User: The target is an ABM domain-containing protein.

Target sequence: MTKIYLTGTLTCPDEDIAVVRAALPDHIRLTRAEPGCLSFDIIETVPGTYKVDEIFANRAAFEAHQTRTRASDWYRITGQMARDFAVTEK

Starting minibinder: SLKRFSAILRVRNKEGEERVIRIRWENGTYSMSYEGVDVSEHEIIEIEVRGEIRKLRPRLKISENGNPYVKLIVVDEDGEERVLRLYMHRQ

Co-folded model of the target and the binder:
């Protein structure tokens, strides 16, 4: 099965840093609990910049994560923010 | 084979707000950057393409599971047509 690897950054406006910090622990916990989530890490490297590293067991698990995230408070808060990421399937 | 290309898509919503989606494809890995794009509200108004392909036709789509993606119909240097789905991940 081809695994899905994502690495990238999310950049939030200064005025949203507090709300993003508050929402982040639940987002990580819920993502790590998803079937097929092999690894999920988001860390704040400097205020308002979040380094994202994800590994999913297959394309179906990766798409299910996208679906759950799109329905979540995390997406409501961050969905319009700047993203820069790369996806590898191997 | 499809080795390397990049694309810049300028998109506009009904309010006239313009955004940019930047895409790079390299040997089976794709990268994307964007801010504030909603594929249900934006349409592509301009396309800039570079790299080892002959033609690119991009479309903004939503999958049957509701997940937004950029569909790329690509003609490589050998004339072979391929279809790529590049999901706009929300991490």
């Amino acid at each position: 099965m081809t695994k899905i690897y994502l690495t990238g950054t999310l950049t939030c406006p200064d005025e949203d840093i507090a709300v993003v910090r508050a929402a982040l622990p639940d987002h990580i916990r819920l993502t790590r609990a998803e079937p097929g989530c092999l690894s999920f890490d988001i860390i704040e490297t400097v205020p308002g910049t979040y380094k994202v590293d994800e590994i999913f067991a297959n394309r179906a698990a990766f798409e299910a994560h996208q679906t759950r995230t799109r329905a979540s408070d995390w997406y409501r808060i961050t969905g319009q923010m700047a993203r820069d990421f790369a996806v590898t399937e191997k | 084979s499809l080795k390397r290309f990049s694309a810049i898509l300028r998109v506009r919503n009904k309010e006239g707000e313009e955004r940019v989606i930047r895409i790079r494809w390299e040997n089976g890995t794709y990268s994307m950057s964007y801010e504030g794009v909603d594929v249900s509200e934006h349409e592509i108004i301009e396309i800039e393409v570079r790299g080892e392909i002959r033609k690119l036709r991009p479309r903004l789509k939503i999958s049957e599971n509701g997940n937004p993606y950029v569909k790329l119909i690509v003609v490589d240097e050998d004339g072979e047509e391929r279809v790529l789905r590049l999901y706009m991940h929300r991490q």

All structures, and all verdicts on whether binding rises, falls or holds, are computed rather than measured.

With Ser31Arg, does the binder become less sticky toward the target?

Advisor: Yes, it is predicted to be far less sticky. Ser31, on binder strand 3, rests against target Ala86. Arginine keeps that contact, touches Phe85 and forms a salt bridge with Asp84. However, binder Met32 and Tyr34 lose their packing against target Phe85, and binder His89 loses its hydrogen bond to target Gln66, which may outweigh the gain.

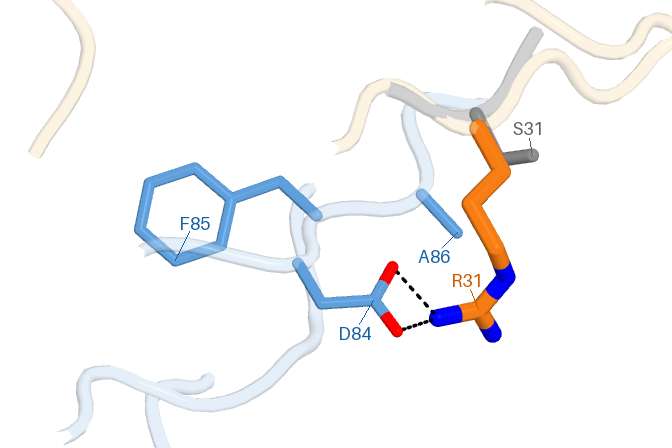
Ser31Arg, with the old side chain gray, the new one orange, and target Asp84, Phe85 and Ala86 blue. The close-ups each come from a single predicted structure, whose polar contacts are dashed; the discussion ignores those that don't recur across predictions.

User: Is Tyr30Trp worth pursuing for binding?

Advisor: No, predicted binding is far worse. Tyr30, on strand 3, pairs backbones with target Val87 and leans against it. The mutant has no reliable pose, so the larger ring may fit poorly.

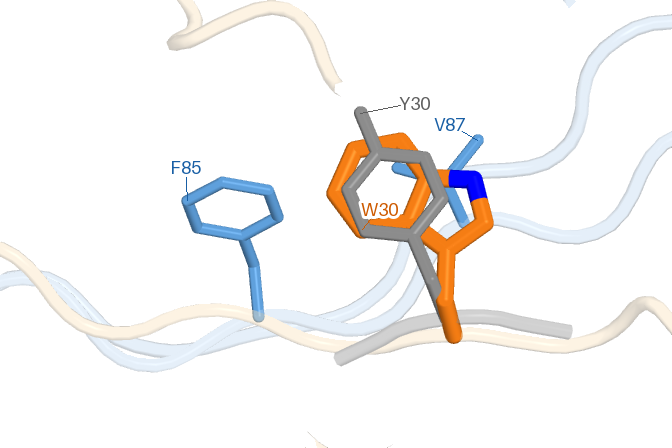
Tyr30Trp overlaid on the earlier pose, with target Phe85 and Val87.

User: I'm deciding whether to order Asn65Glu. Does it bind better or worse than the working design?

Advisor: Neither, it is predicted to be about the same, so Asn65 stays. This loop position gives up a backbone hydrogen bond to target Arg70 and only grazes Thr67. Binder Tyr30 gains contact with target Phe85, perhaps compensating.

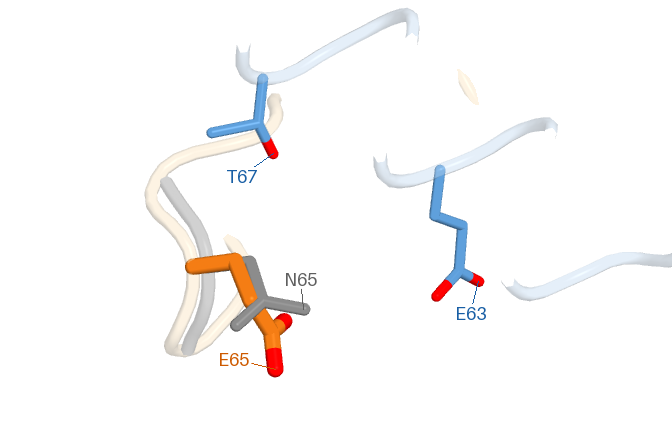
Asn65Glu with target Glu63 and Thr67.

User: Does Met32Arg make the binder less sticky?

Advisor: Yes, much less, by prediction. Met32, on strand 3, meets target Phe85 through both backbone pairing and packing. The mutant cannot be placed confidently, plausibly because a charge suits that aromatic surface poorly.

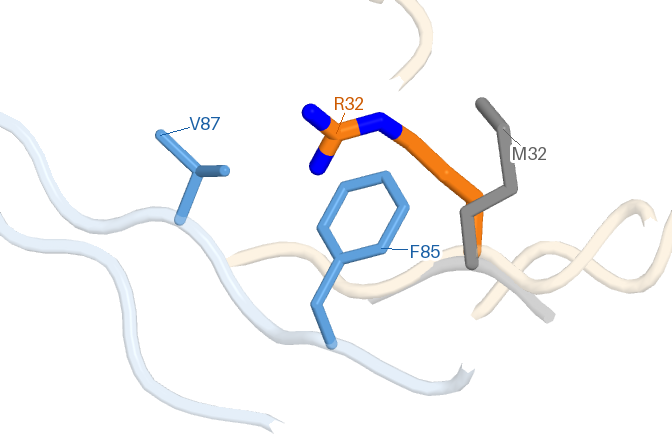
Met32Arg overlaid on the earlier pose, with target Phe85 and Val87.

User: Is Tyr30Leu worth pursuing?

Advisor: No, it is expected to bind far worse. No dependable pose replaces tyrosine's hold on target Val87, suggesting that hydrophobicity alone is insufficient here.

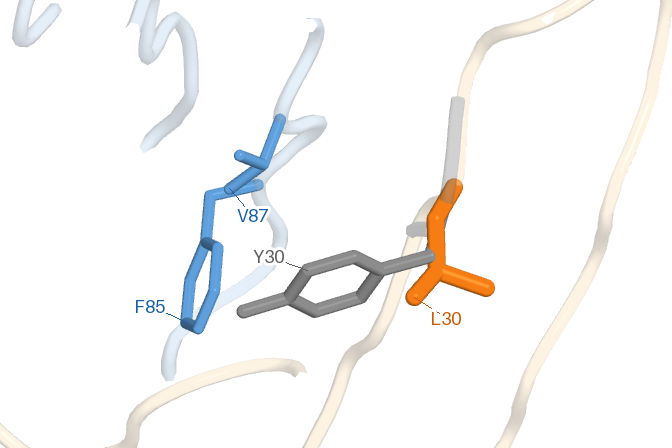
Tyr30Leu with target Phe85 and Val87.

User: Would Tyr34Glu bind better or worse?

Advisor: Worse; predicted binding drops sharply. Tyr34, on strand 3, pairs backbones with target Arg83 and lies against Arg83 and Phe85. Glutamate makes no lasting contact, despite that arginine's opposite charge. Binder Met32, Gly36 and Arg90 also lose contacts, so the ring may support the wider interface.

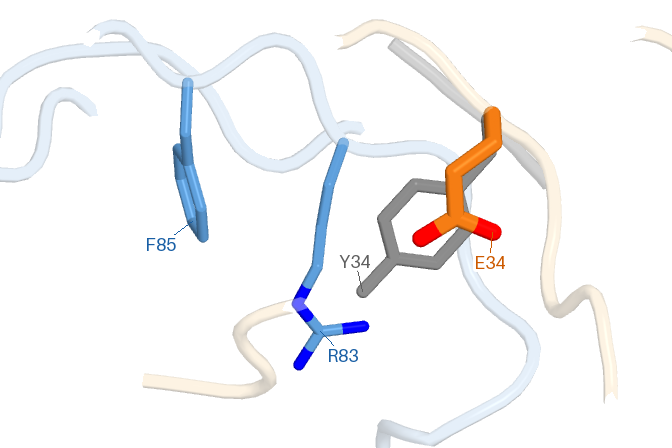
Tyr34Glu with target Arg83 and Phe85.

User: Is the Tyr34Ile mutant less sticky?

Advisor: Yes, far less in the prediction, and its placement is uncertain. Branched isoleucine probably cannot reproduce the flat ring's fit against target Arg83 and Phe85.

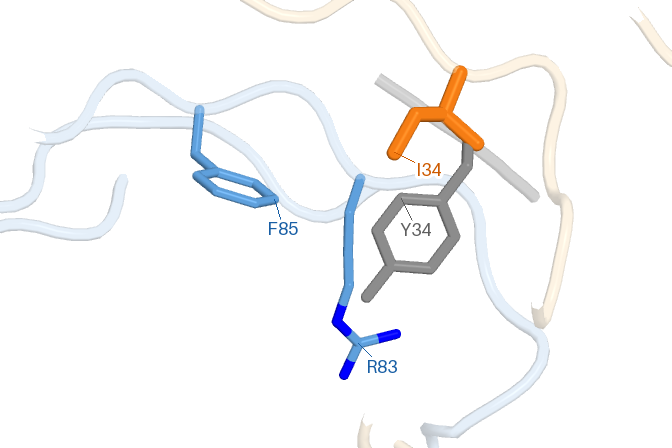
Tyr34Ile overlaid on the earlier pose, with target Arg83 and Phe85.

User: Is Gly36Ser with His89Arg worth pursuing?

Advisor: No, computed binding is far worse. Both are loop positions. Ser36 keeps the backbone pairing with target Gln80 and adds a hydrogen bond. His89 nestles among target Leu6, Phe62, Gln66 and Phe85, whereas arginine only skims Gln66, Arg83 and Phe85. Vacating that largely hydrophobic pocket may be the cost, though neither mutation is tested alone.

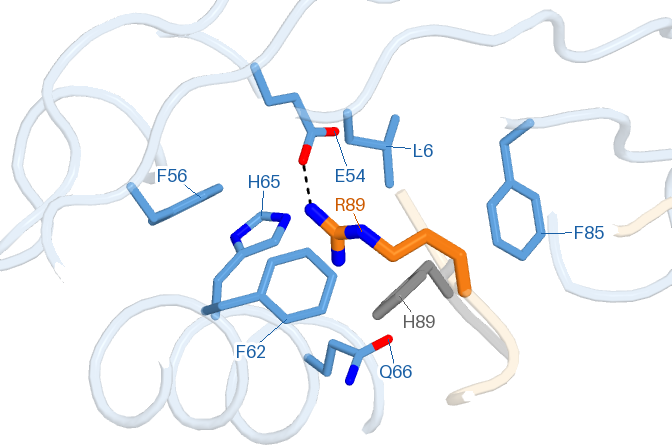
His89Arg with target residues including Leu6, Phe62, Gln66 and Phe85.

User: If I order Glu35Phe with Asn67Glu, should I expect better or worse binding?

Advisor: Much worse, as predicted without any trustworthy pose. In the working design, loop residue Glu35 touches target Ala82, while Asn67 on strand 6 hydrogen-bonds to target Thr67, Arg70 and the Glu63 backbone. Glutamate lacks asparagine's donor group, which could break that network, but either mutation may be responsible.

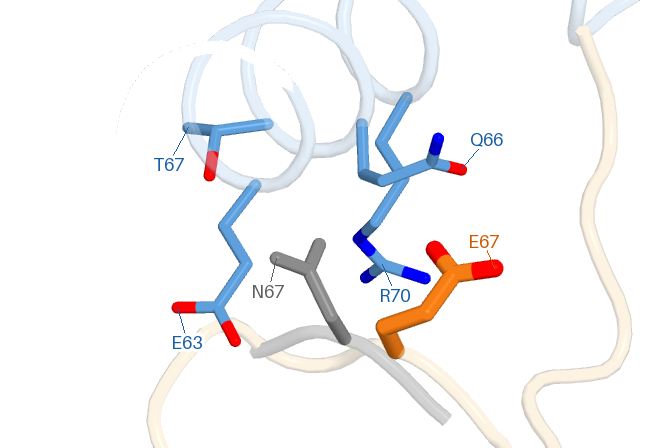
Asn67Glu with target Glu63, Gln66, Thr67 and Arg70.

User: Does Tyr30Met reduce stickiness?

Advisor: Yes, modelled binding falls steeply, with no settled pose. Like tryptophan and leucine, methionine fails to replace tyrosine beside target Val87, suggesting that tyrosine's particular shape matters.

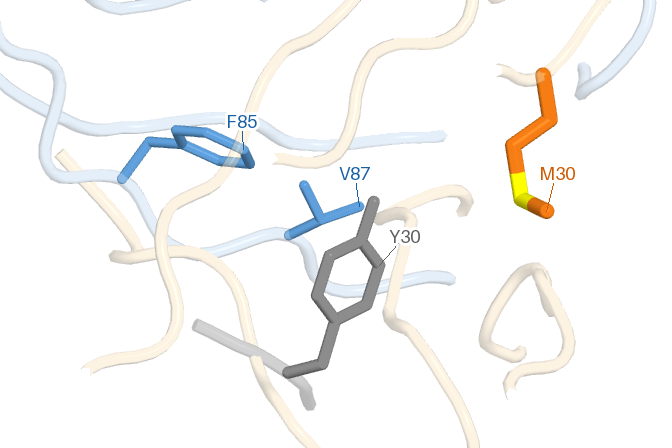
Tyr30Met overlaid on the earlier pose, with target Phe85 and Val87.

User: Is His89Asp worth pursuing?

Advisor: Yes, it is predicted to bind better and becomes the working design. Aspartate retains contact with target Leu6, Phe62 and Phe85 and the hydrogen bond to Gln66. Its backbone gains a hydrogen bond to target Arg83 as binder Gln91 loses one. Compactness may help, despite the like charge of target Glu54 nearby.

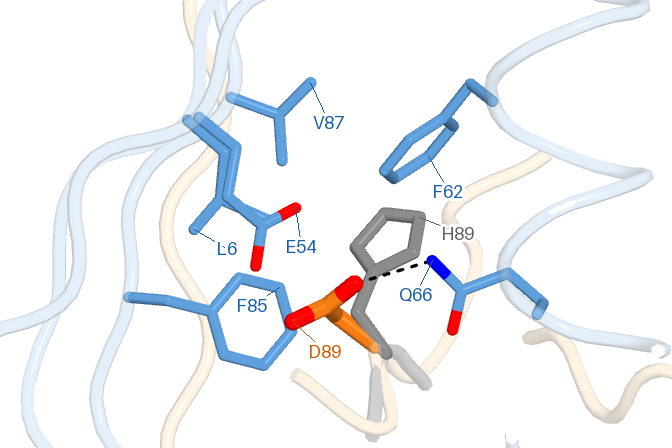
His89Asp with target Leu6, Glu54, Phe62, Gln66, Phe85 and Val87.

User: I'm thinking of ordering the Glu35Tyr mutant. Does it bind the target better or worse than the working design?

Advisor: Worse; predicted binding drops. Either side chain touches target Ala82, but binder Gly36 loses its backbone pairing with target Gln80. The bulky ring may disturb this loop.

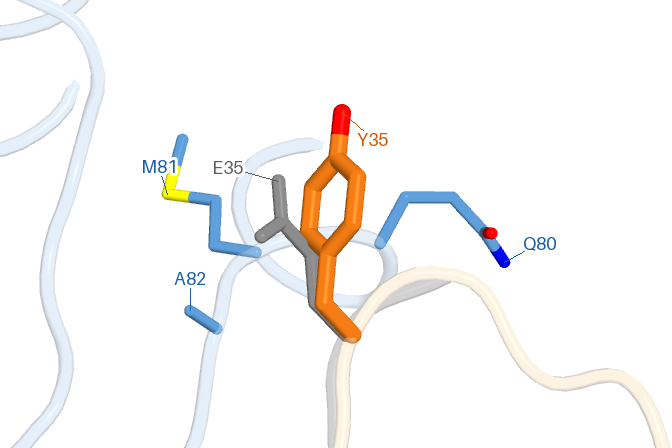
Glu35Tyr with target Gln80, Met81 and Ala82.

User: With Gln91Arg, does the binder become less sticky?

Advisor: Yes, it is computed to be less sticky. The binder's terminal glutamine touches target Val52 and Arg83. Arginine trades Arg83 for Leu6 and forms a salt bridge with target Glu54. These contacts look favorable and do not explain the decline.

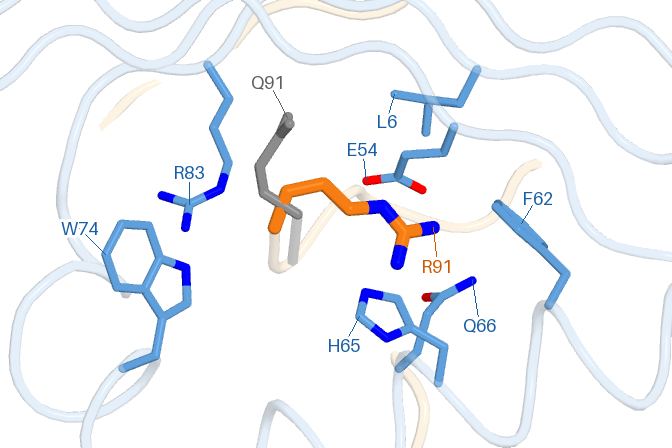
Gln91Arg with target residues including Leu6, Glu54, His65, Trp74 and Arg83.

User: Does Arg90Pro merit pursuing?

Advisor: Yes, predicted binding improves, and it joins Asp89 in the working design. Arg90, in the binder's tail, lies against target Thr69, Tyr75 and the similarly charged Arg70. Proline instead meets target Leu6 and Val87. New hydrogen bonds reach target Glu63 and Glu89, while binder Met32 and Ser33 lose their contacts. Less repulsion or a stiffer tail could account for the gain.

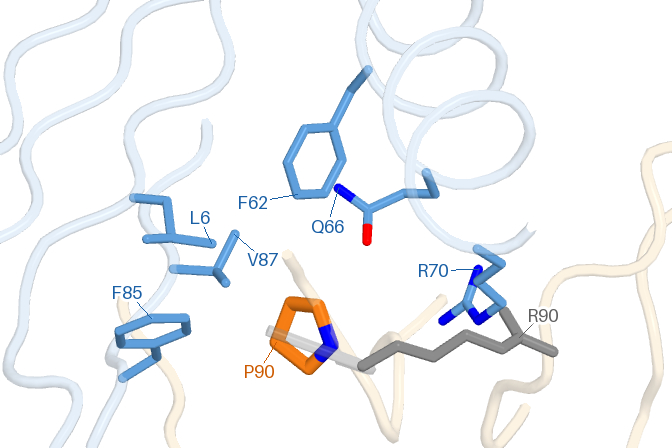
Arg90Pro, with the old binder overlaid on the new pose, near target Leu6, Arg70 and Val87.

User: I'm considering Tyr87Phe. Better or worse than the working design?

Advisor: Far worse in predicted binding. Tyr87, on strand 7, touches target Arg59, Phe62 and Glu63 and hydrogen-bonds to Glu63. Phenylalanine loses that bond and the Arg59 contact, and binder Asn65 and Asn67 lose hydrogen bonds too. The hydroxyl may anchor this region to the target helix.

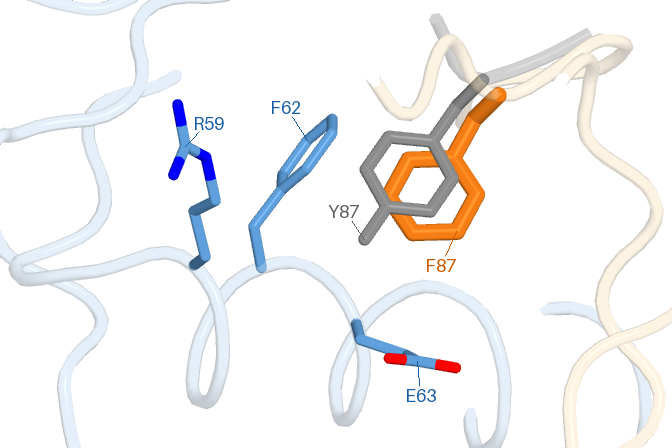
Tyr87Phe with target Arg59, Phe62 and Glu63.

User: Do Ser31Arg and Asp89Pro together make the binder less sticky?

Advisor: No, it is predicted to become stickier, and both enter the working design. Arg31 adds a salt bridge to target Asp84. Asp89 by now engages target Arg70 and Tyr75, whereas proline occupies the pocket of Leu6, Phe62, Gln66 and Phe85. The pose shifts, and binder Tyr30 and Met32 gain contact with target Phe85. Ser31Arg alone fares badly in the starting design, so context seems to matter, and neither mutation can take sole credit.

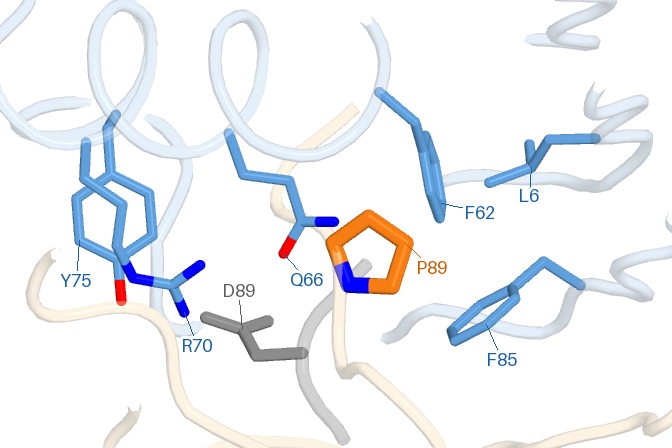
Asp89Pro with target Leu6, Phe62, Gln66, Arg70, Tyr75 and Phe85.

User: Is Gln91Tyr worth pursuing?

Advisor: Not for binding, which is predicted to be essentially unchanged, so Gln91 stays. Glutamine touches target Leu6, and its backbone bonds to His27. Tyrosine also reaches target Thr9, Leu10, Val52, Arg83 and Phe85 and adds hydrogen bonds. The contacts leave the lack of benefit unexplained.

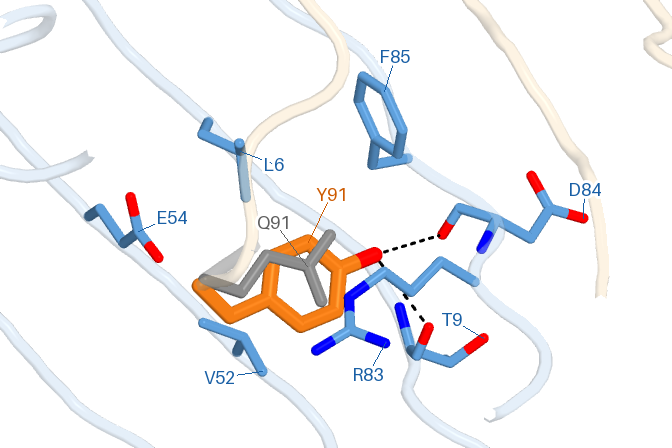
Gln91Tyr with target residues including Leu6, Thr9, Val52, Arg83 and Phe85.

User: Would Thr29His with Pro90Asp bind better or worse?

Advisor: Worse; computed binding drops. On strand 3, histidine touches target Thr88 without threonine's hydrogen bond. Pro90 now lies against target Gln66, Thr69, Arg70 and Tyr75. Aspartate covers less of that patch but forms a salt bridge with Arg70. Binder Tyr30, Met32 and Tyr34 all lose packing against target Phe85, a likely cost that cannot be assigned to either mutation.

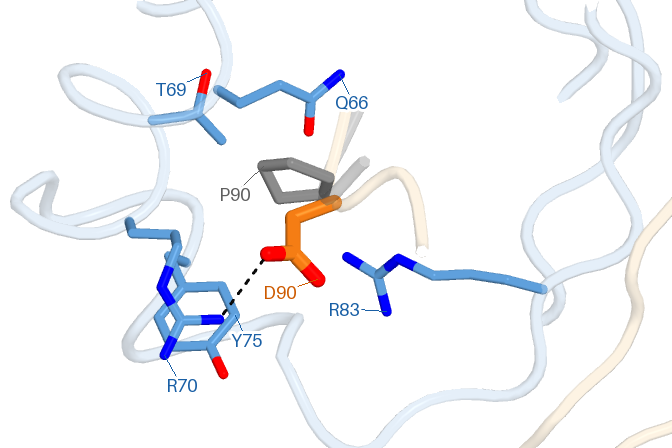
Pro90Asp with target Gln66, Thr69, Arg70, Tyr75 and Arg83.

User: Is a mutant with Gly28Asn and Tyr87His less sticky?

Advisor: No, it is predicted to be about equally sticky, and neither mutation is kept. Loop residue Gly28 only brushes the target, while asparagine pairs backbones with target Glu89. His87 hydrogen-bonds to target Gln66 instead of Glu63, and binder Tyr30 loses target Phe85. Gains and losses may cancel.

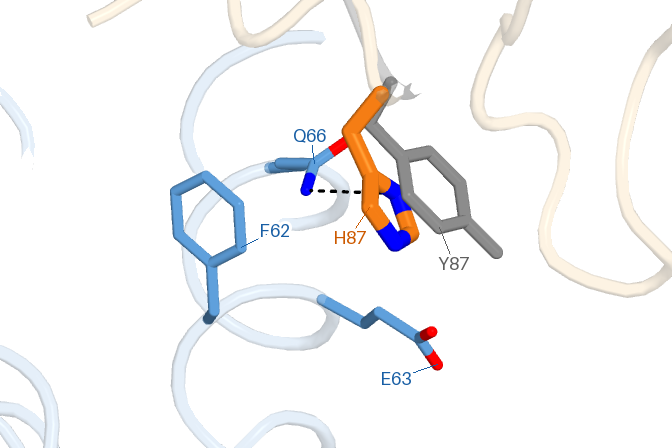
Tyr87His with target Phe62, Glu63 and Gln66.

User: Which design is best overall?

Advisor: The one carrying Ser31Arg, His89Pro and Arg90Pro, which has a confidently modelled interface and is predicted to bind far better than the start.

Its sequence: SLKRFSAILRVRNKEGEERVIRIRWENGTYRMSYEGVDVSEHEIIEIEVRGEIRKLRPRLKISENGNPYVKLIVVDEDGEERVLRLYMPPQ

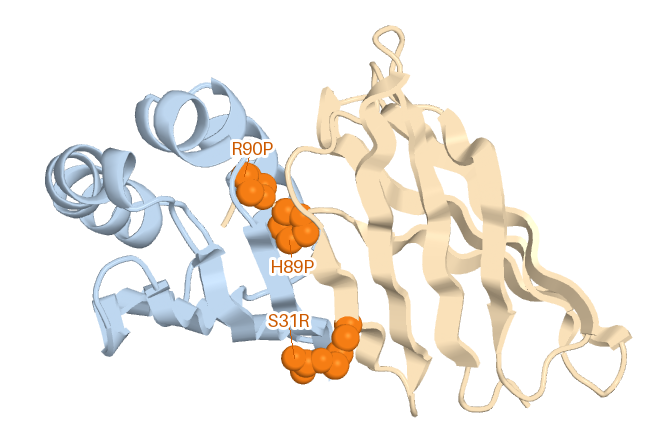
The final complex, with the target pale blue, the binder pale orange and side chains that differ from the start as orange spheres.

User: What does this target want from a binder?

Advisor: The predictions favor a strand whose Tyr30, Met32 and Tyr34 pair backbones with target Val87, Phe85 and Arg83, with their side chains gathered around Phe85. Binder Gly36 extends the pairing to target Gln80. Along the target helix, they favor hydrogen-bonding side chains such as binder Asn67 and Tyr87. In the tail, they favor compact residues: Pro89 in the target's Leu6, Phe62 and Phe85 pocket, and Pro90 beside it. Binder Arg31 is favored only in the design with both prolines.

They argue against replacing the tyrosines at binder positions 30 and 34, putting arginine at 32 or 91, placing an aromatic ring at 35, or removing hydrogen bonding at 87. They also caution against counting on an added salt bridge, especially when packing around target Phe85 is lost in exchange.